# Matching a helical minibinder to a charged face of a DUF3293 domain

The site on this DUF3293 domain-containing protein from Verrucomicrobiota posed a problem of charge complementarity. A helix rich in lysine and arginine lay beside an acidic loop and a strand bearing tyrosine and glutamate, so one 93-residue minibinder had to accommodate both signs of charge. All structures and binding outcomes described here were computed, not measured.

Target sequence: MNEDYFKTIFIVKDGVIQFPDSFAILTAFNPMDRELSEKENKLRNREMRSLLAEEELDYSELVGSSPDGSHQEPSFAVSCKLEDAIEWANRFEQRAIFWIEENQLQIIASENGDRFQLGPFRERIRRNPNSDEP

Starting binder: GTREMMYEIEAMALRVAPDDPEIRRLLRKLKVHRQNMDDVDDFSPEERARAAEELRALKEEMRAAKAKADPGGQELLQRMIALADALIEIFTQ

The predicted pose of the binder on its target:
């Protein structure tokens, strides 16, 4: 498991988004951690977006990011069953997903289901900073 | 812009039709197109035409739902149709 997954933060573009008690964070970017072109990755996420709508799932978009912002992957926070999220991760060739239950963030390996606890999800949220501070 | 329109539509949907499965389904489809429009510069002419065609079909579903809706749902669906029109214009430019 790439250690960068353990440091991931989540950038939320709009502060009004509410998260359910249980959900997955998924992306179609960079299958098997292979770096694809931005155009290819955008196409893959459009495919995932269409799948989520066809499944009639509620989702929000956010960005999974390294702490310094050097690696960012547009992602989907999806209200769904864990087993469905794992199935979609495998379909889109993703090595892991994030799973959140009652504010506890986990990494779950798609291949074998191994789980790694990362603590409170809310501590990993970053909302767009603004310059209106005194 | 279309992002602000989508935000206002979603807020209105929660107030006037929070549990309407048909309106929720149509709203999900509309949201996909609005989100995909962010990538419009990467679309081929064929992809643009397909998106516009899908939006026109979606508008017909919205019109049918509007004909059955109460006044709040009618106003919501009219706003959804207006956003679909704006997206069609962008995809066909």
């Amino acid at each position: 498991m790439n250690e960068d997954y353990f440091k991931t933060i989540f950038i939320v573009k709009d502060g009004v988004i509410q998260f359910p008690d249980s959900f997955a964070i998924l992306t179609a970017f960079n299958p098997m951690d292979r770096e694809l072109s931005e155009k290819e990755n955008k196409l893959r996420n459009r495919e995932m977006r269409s799948l989520l709508a066809e499944e009639e799932l509620d989702y929000s978009e956010l960005v999974g990011s390294s702490p310094d912002g050097s690696h960012q992957e547009p992602s989907f926070a999806v209200s769904c069953k864990l087993e469905d999220a794992i199935e979609w991760a495998n379909r889109f060739e993703q090595r892991a997903i994030f799973w959140i239950e009652e504010n506890q963030l986990q990494i779950i390996a798609s291949e074998n289901g191994d789980r790694f606890q990362l603590g409170p999800f809310r501590e990993r949220i970053r909302r767009n900073p603004n310059s209106d501070e005194p | 812009g279309t992002r602000e329109m989508m935000y206002e539509i979603e807020a209105m949907a929660l107030r006037v039709a929070p549990d309407d499965p048909e309106i929720r389904r149509l709203l999900r489809k509309l949201k996909v197109h609005r989100q995909n429009m962010d990538d419009v510069d990467d679309f081929s002419p064929e992809e643009r035409a397909r998106a516009a065609e899908e939006l026109r079909a979606l508008k017909e579903e919205m019109r049918a739902a509007k004909a059955k809706a109460d006044p709040g749902g009618q106003e919501l669906l009219q706003r959804m149709i207006a956003l679909a029109d704006a997206l069609i214009e962008i995809f066909t430019q």

The binder's second helix initially made most of the contacts. Its R24 and R28 faced the target's acidic loop, Q35 met target R49, Y59 and E61, and D39 and D42 paired with target R46 and K42, respectively. Each candidate was built on and compared with the best design so far, called the reference.

## The acidic loop

R28H was predicted to make binding much weaker. Binder R28 had packed against target E56, hydrogen-bonded to its backbone and formed a salt bridge with D58. The histidine candidate could not be placed reliably, although a shorter, mostly neutral side chain could plausibly have cost that ion pair in this setting.

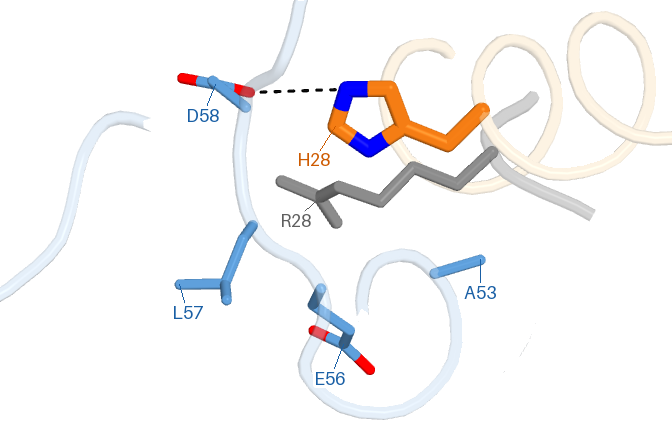
R28H beside target A53, E56, L57 and D58, with the old side chain gray, the new one orange and target residues blue. Dashes in these pictures mark polar contacts in a single prediction; some don't hold up in repeat predictions, and the text doesn't count them.

Benchmarked against the reference, R28E+D39G ranked far lower for predicted binding. No dependable pose emerged. Glutamate may have been repelled by the acidic loop, while glycine removed the side chain that had engaged target K42 and R46 and may have loosened the helix. Their effects could not be separated.

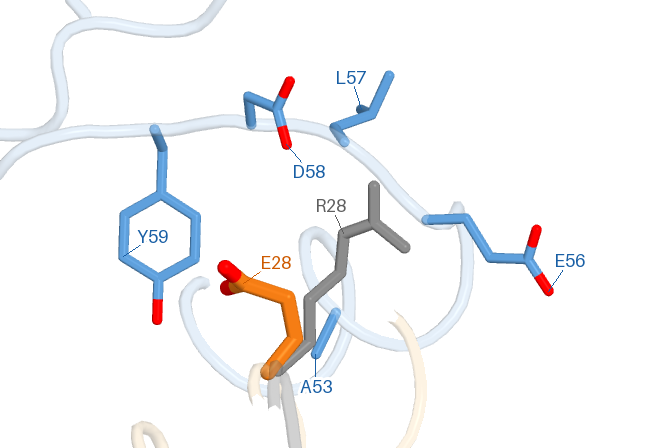
R28E, overlaid on the reference pose, with target E56, L57, D58 and Y59.

## The center of the interface

Q35D appeared to boost predicted binding greatly. In the middle of the second helix, glutamine had hydrogen-bonded to target R49, Y59 and E61. Aspartate kept the packing against R49 and Y59 but only the hydrogen bond to Y59, and it brought a like charge near E61. Target R46 meanwhile exchanged its salt bridge from binder D39 to E47. A negative charge near R49 may have outweighed the losses, though the contacts did not clearly explain so large a gain. This candidate became the reference.

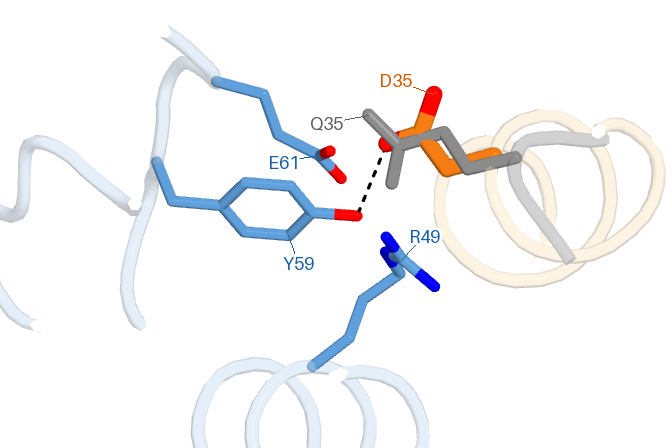
Q35D among target R49, Y59 and E61.

The V32A+D39E candidate was predicted to associate far less readily than the reference. Alanine still rested against target R49, as valine had. Glutamate retained the packing on target K42 and added a salt bridge to R46. These seemingly benign changes left the decline unexplained.

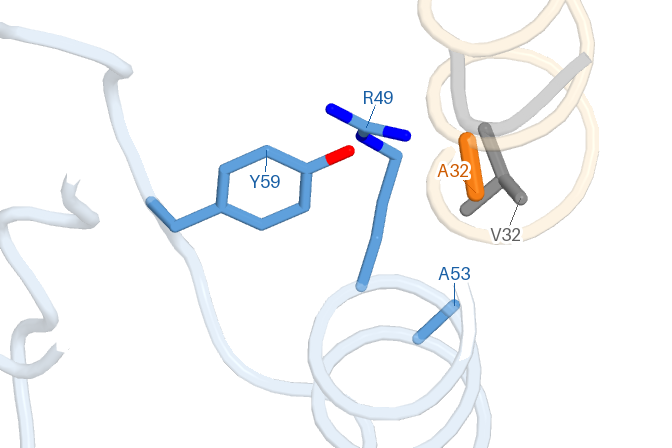
V32A near target R49, A53 and Y59.

R3I+D35S made modelled binding much weaker. In the first helix, R3 had lain near the like charge of target K13 but formed a salt bridge with E133, whereas isoleucine merely grazed K13. Serine at 35 still touched target R49, but gave up Y59 and hydrogen-bonded to E61 instead. Either loss could have mattered, and new contacts from binder K31, D39 and D42 apparently did not compensate.

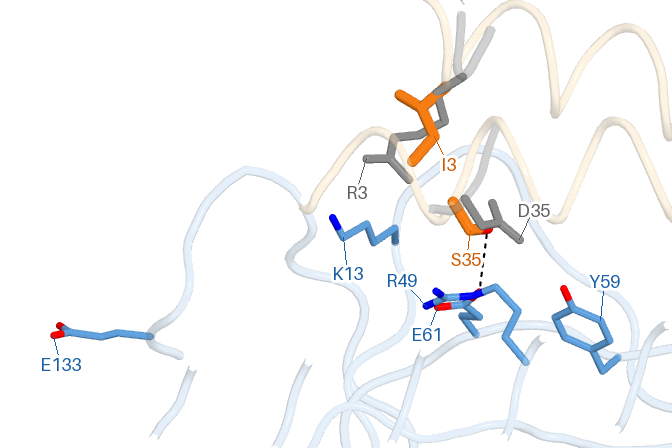
R3I+D35S with target K13, R49, Y59, E61 and E133.

Against the reference, K31D+N36E ranked far lower for predicted binding. Binder K31 had lain against target Y59, while N36 had packed on R46 and hydrogen-bonded to R49. Without a reliable pose the cause stayed uncertain, but two more carboxylates beside binder D35 and D39 may have crowded the helix with negative charge.

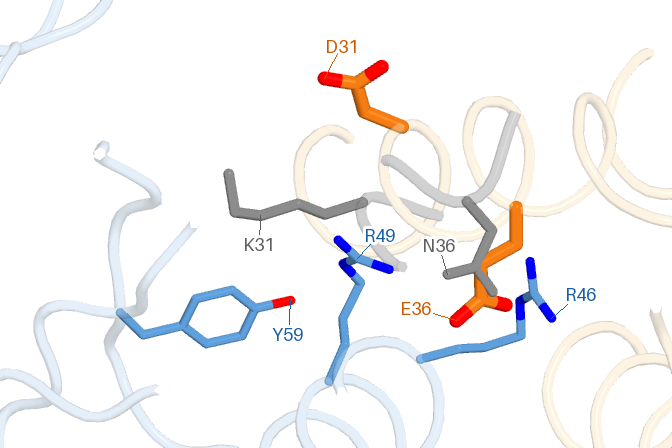
K31D+N36E with target R46, R49 and Y59.

## The loop, the tyrosine and their surroundings

R28N appeared to compromise predicted binding severely. In the reference, arginine packed on target E56 and paired with D58. Asparagine only brushed E56, L57 and D58, and was probably too short to hold the loop firmly.

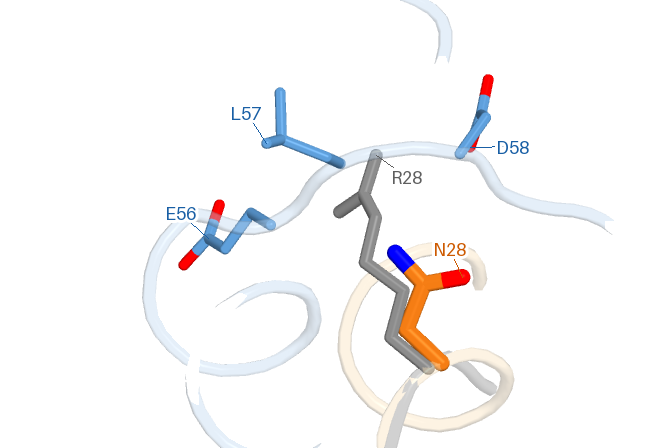
R28N facing target E56, L57 and D58.

The R28V candidate was expected to associate less readily than the reference. Valine abandoned the loop contacts and packed on target A53. That nonpolar contact, with new polar ones from binder K31 and D39, may have softened the loss, but valine had no group able to pair with target D58.

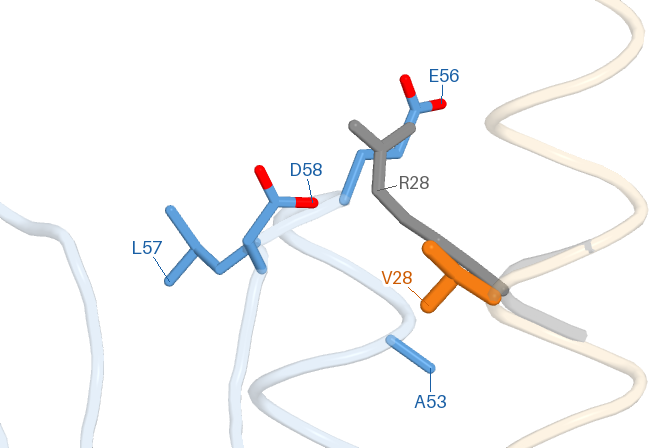
R28V beside target A53, E56, L57 and D58.

E4Y+K31I was predicted to make binding much weaker. Neither glutamate nor tyrosine at position 4, in the first helix, touched the target consistently. Isoleucine at 31 largely lost the lysine's contact with target Y59, a possible cause, although the pair of mutations left this unresolved.

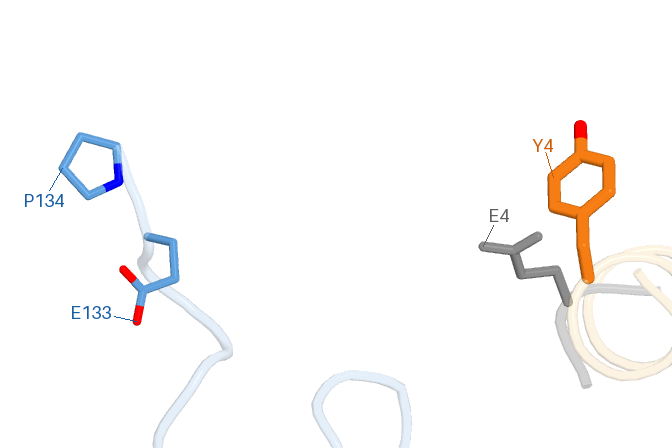
E4Y near target E133 and P134.

Compared with the reference, R28Q ranked lower for predicted binding. Glutamine hydrogen-bonded to the backbone of target L57, but lost the packing on E56 and the salt bridge to D58. One backbone bond seemed an incomplete substitute.

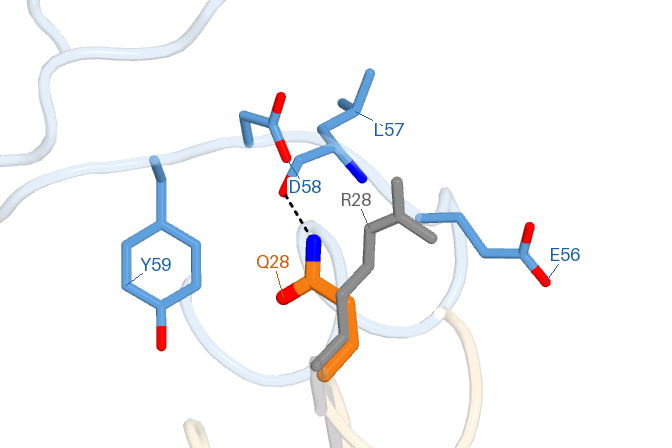
R28Q with target E56, L57, D58 and Y59.

K31I alone appeared to compromise predicted binding. Contact with target Y59 again became marginal, suggesting that lysine's long, flexible chain reached the ring better than a branched one. The decline was smaller than with E4Y+K31I, implying that E4Y had added a cost that its contacts did not explain.

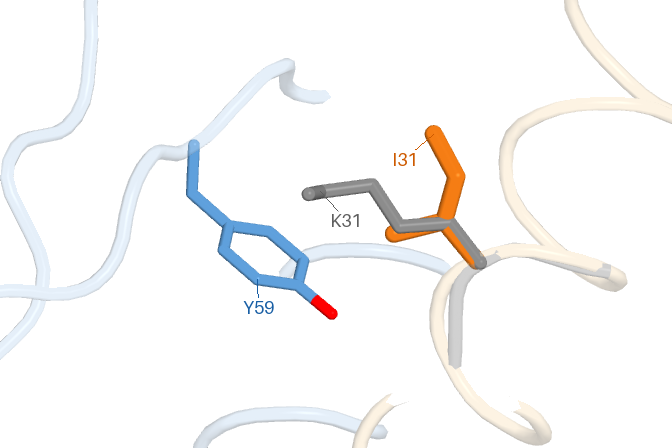
K31I next to target Y59.

The K29Q candidate was predicted to associate more readily than the reference. Neither residue at this second-helix position made a persistent target contact, so any benefit was presumably indirect, perhaps through the removal of a positive charge. K29Q joined Q35D in the reference.

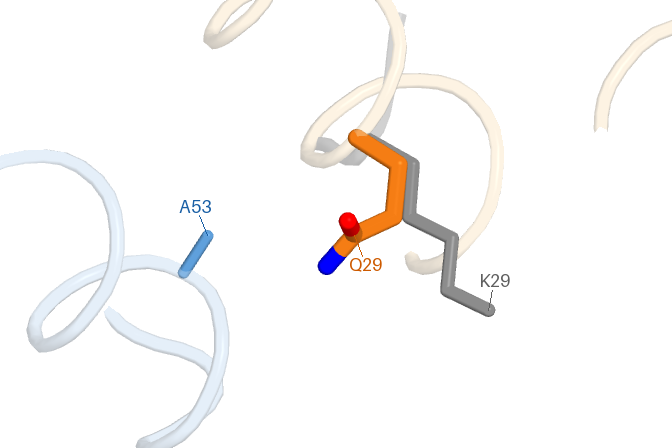
K29Q near target A53.

R28H+V32A made modelled binding stronger. Histidine replaced the salt bridge to target D58 with a hydrogen bond, bonded to the E56 backbone and packed on both E56 and L57. Alanine preserved the contact with target R49. Binder R24 gained a salt bridge and a backbone hydrogen bond with target E56, and R25 packed against it too. The smaller side chains may together have let the helix settle against the loop. Each mutation had previously appeared in a much poorer candidate, so the gain could have depended on their pairing or on the acquired D35 and Q29. Both were carried into the reference.

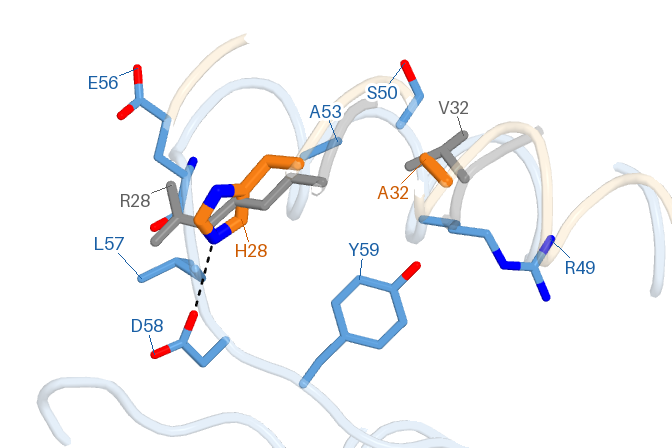
R28H+V32A with target R49, A53, E56, L57, D58 and Y59.

## Across the second helix

Benchmarked against this reference, H28E ranked far lower for predicted binding. Glutamate still packed on target E56, but lost both hydrogen bonds and placed a negative charge near D58. Binder R24 also lost its salt bridge to E56. Repulsion from the loop was the likely cause, consistent with the earlier candidate containing R28E.

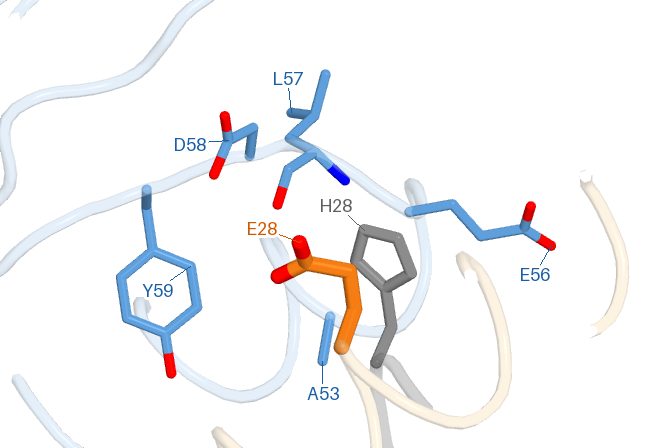
H28E facing target E56, L57, D58 and Y59.

K31W+D35Y appeared to compromise predicted binding severely. Both original residues had contacted target Y59, and D35 had also packed on R49. The candidate yielded no trustworthy pose. Two large rings one helical turn apart may have been too bulky, and the negative charge near R49 was also gone.

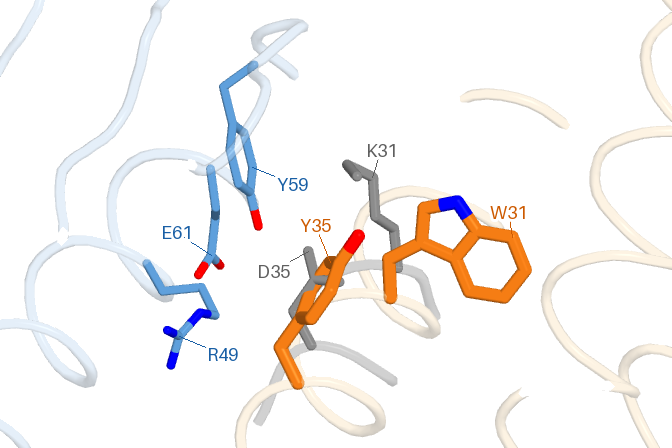
K31W+D35Y with target R49, Y59 and E61.

The H28N+D42W candidate was expected to associate less readily than the reference. Asparagine kept both contacts with target E56 but lost those with L57 and D58. At the end of the helix, tryptophan traded a salt bridge with target K42 for packing on E38, K39 and K42, and binder N36 no longer packed on target R46. Either mutation could have been responsible.

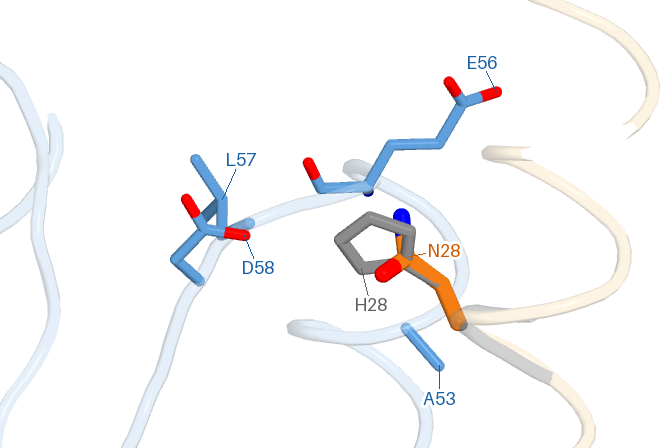
H28N beside target A53, E56, L57 and D58.

## The complete interface

The best design carried R28H+K29Q+V32A+Q35D. It ranked far above the starting binder for predicted binding, and its interface was modelled with confidence.

Final binder: GTREMMYEIEAMALRVAPDDPEIRRLLHQLKAHRDNMDDVDDFSPEERARAAEELRALKEEMRAAKAKADPGGQELLQRMIALADALIEIFTQ

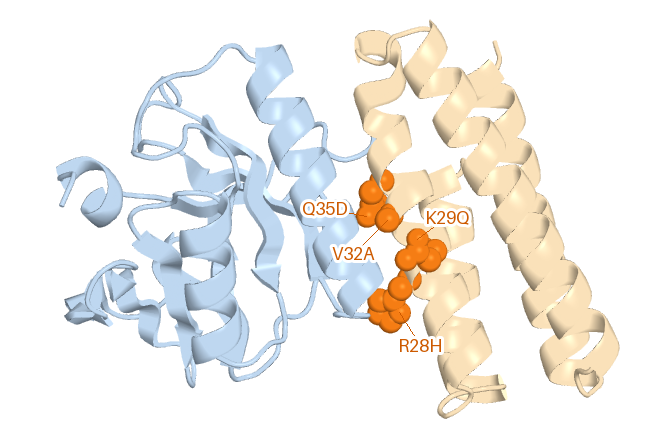
The whole final complex, with the target pale blue, the binder pale orange and the side chains that differ from the start as orange spheres.

The predictions favored an interface carried by the second helix, with hydrogen-bond donors toward the target's acidic loop and carboxylates toward its basic helix. Binder position 28 did best when it engaged both target E56 and D58, either as arginine or, in the final context with A32 and Q29, as histidine supported by R24 and R25. At the center, lysine was preferred at 31 against target Y59, and aspartate at 35 between R49 and Y59. Binder N36 and F43 lay against target R46, which paired with E47, while D39 and D42 paired with target K42, although none of these binder residues was tested alone.

The predictions disfavored an acid at 28, as well as asparagine, glutamine or valine there, and isoleucine at 31. Paired aromatics at 31 and 35 and paired acids at 31 and 36 also fared poorly. Positions 28 and 32 were best judged together with their neighbors, since the same mutations gave opposite predicted outcomes in different settings.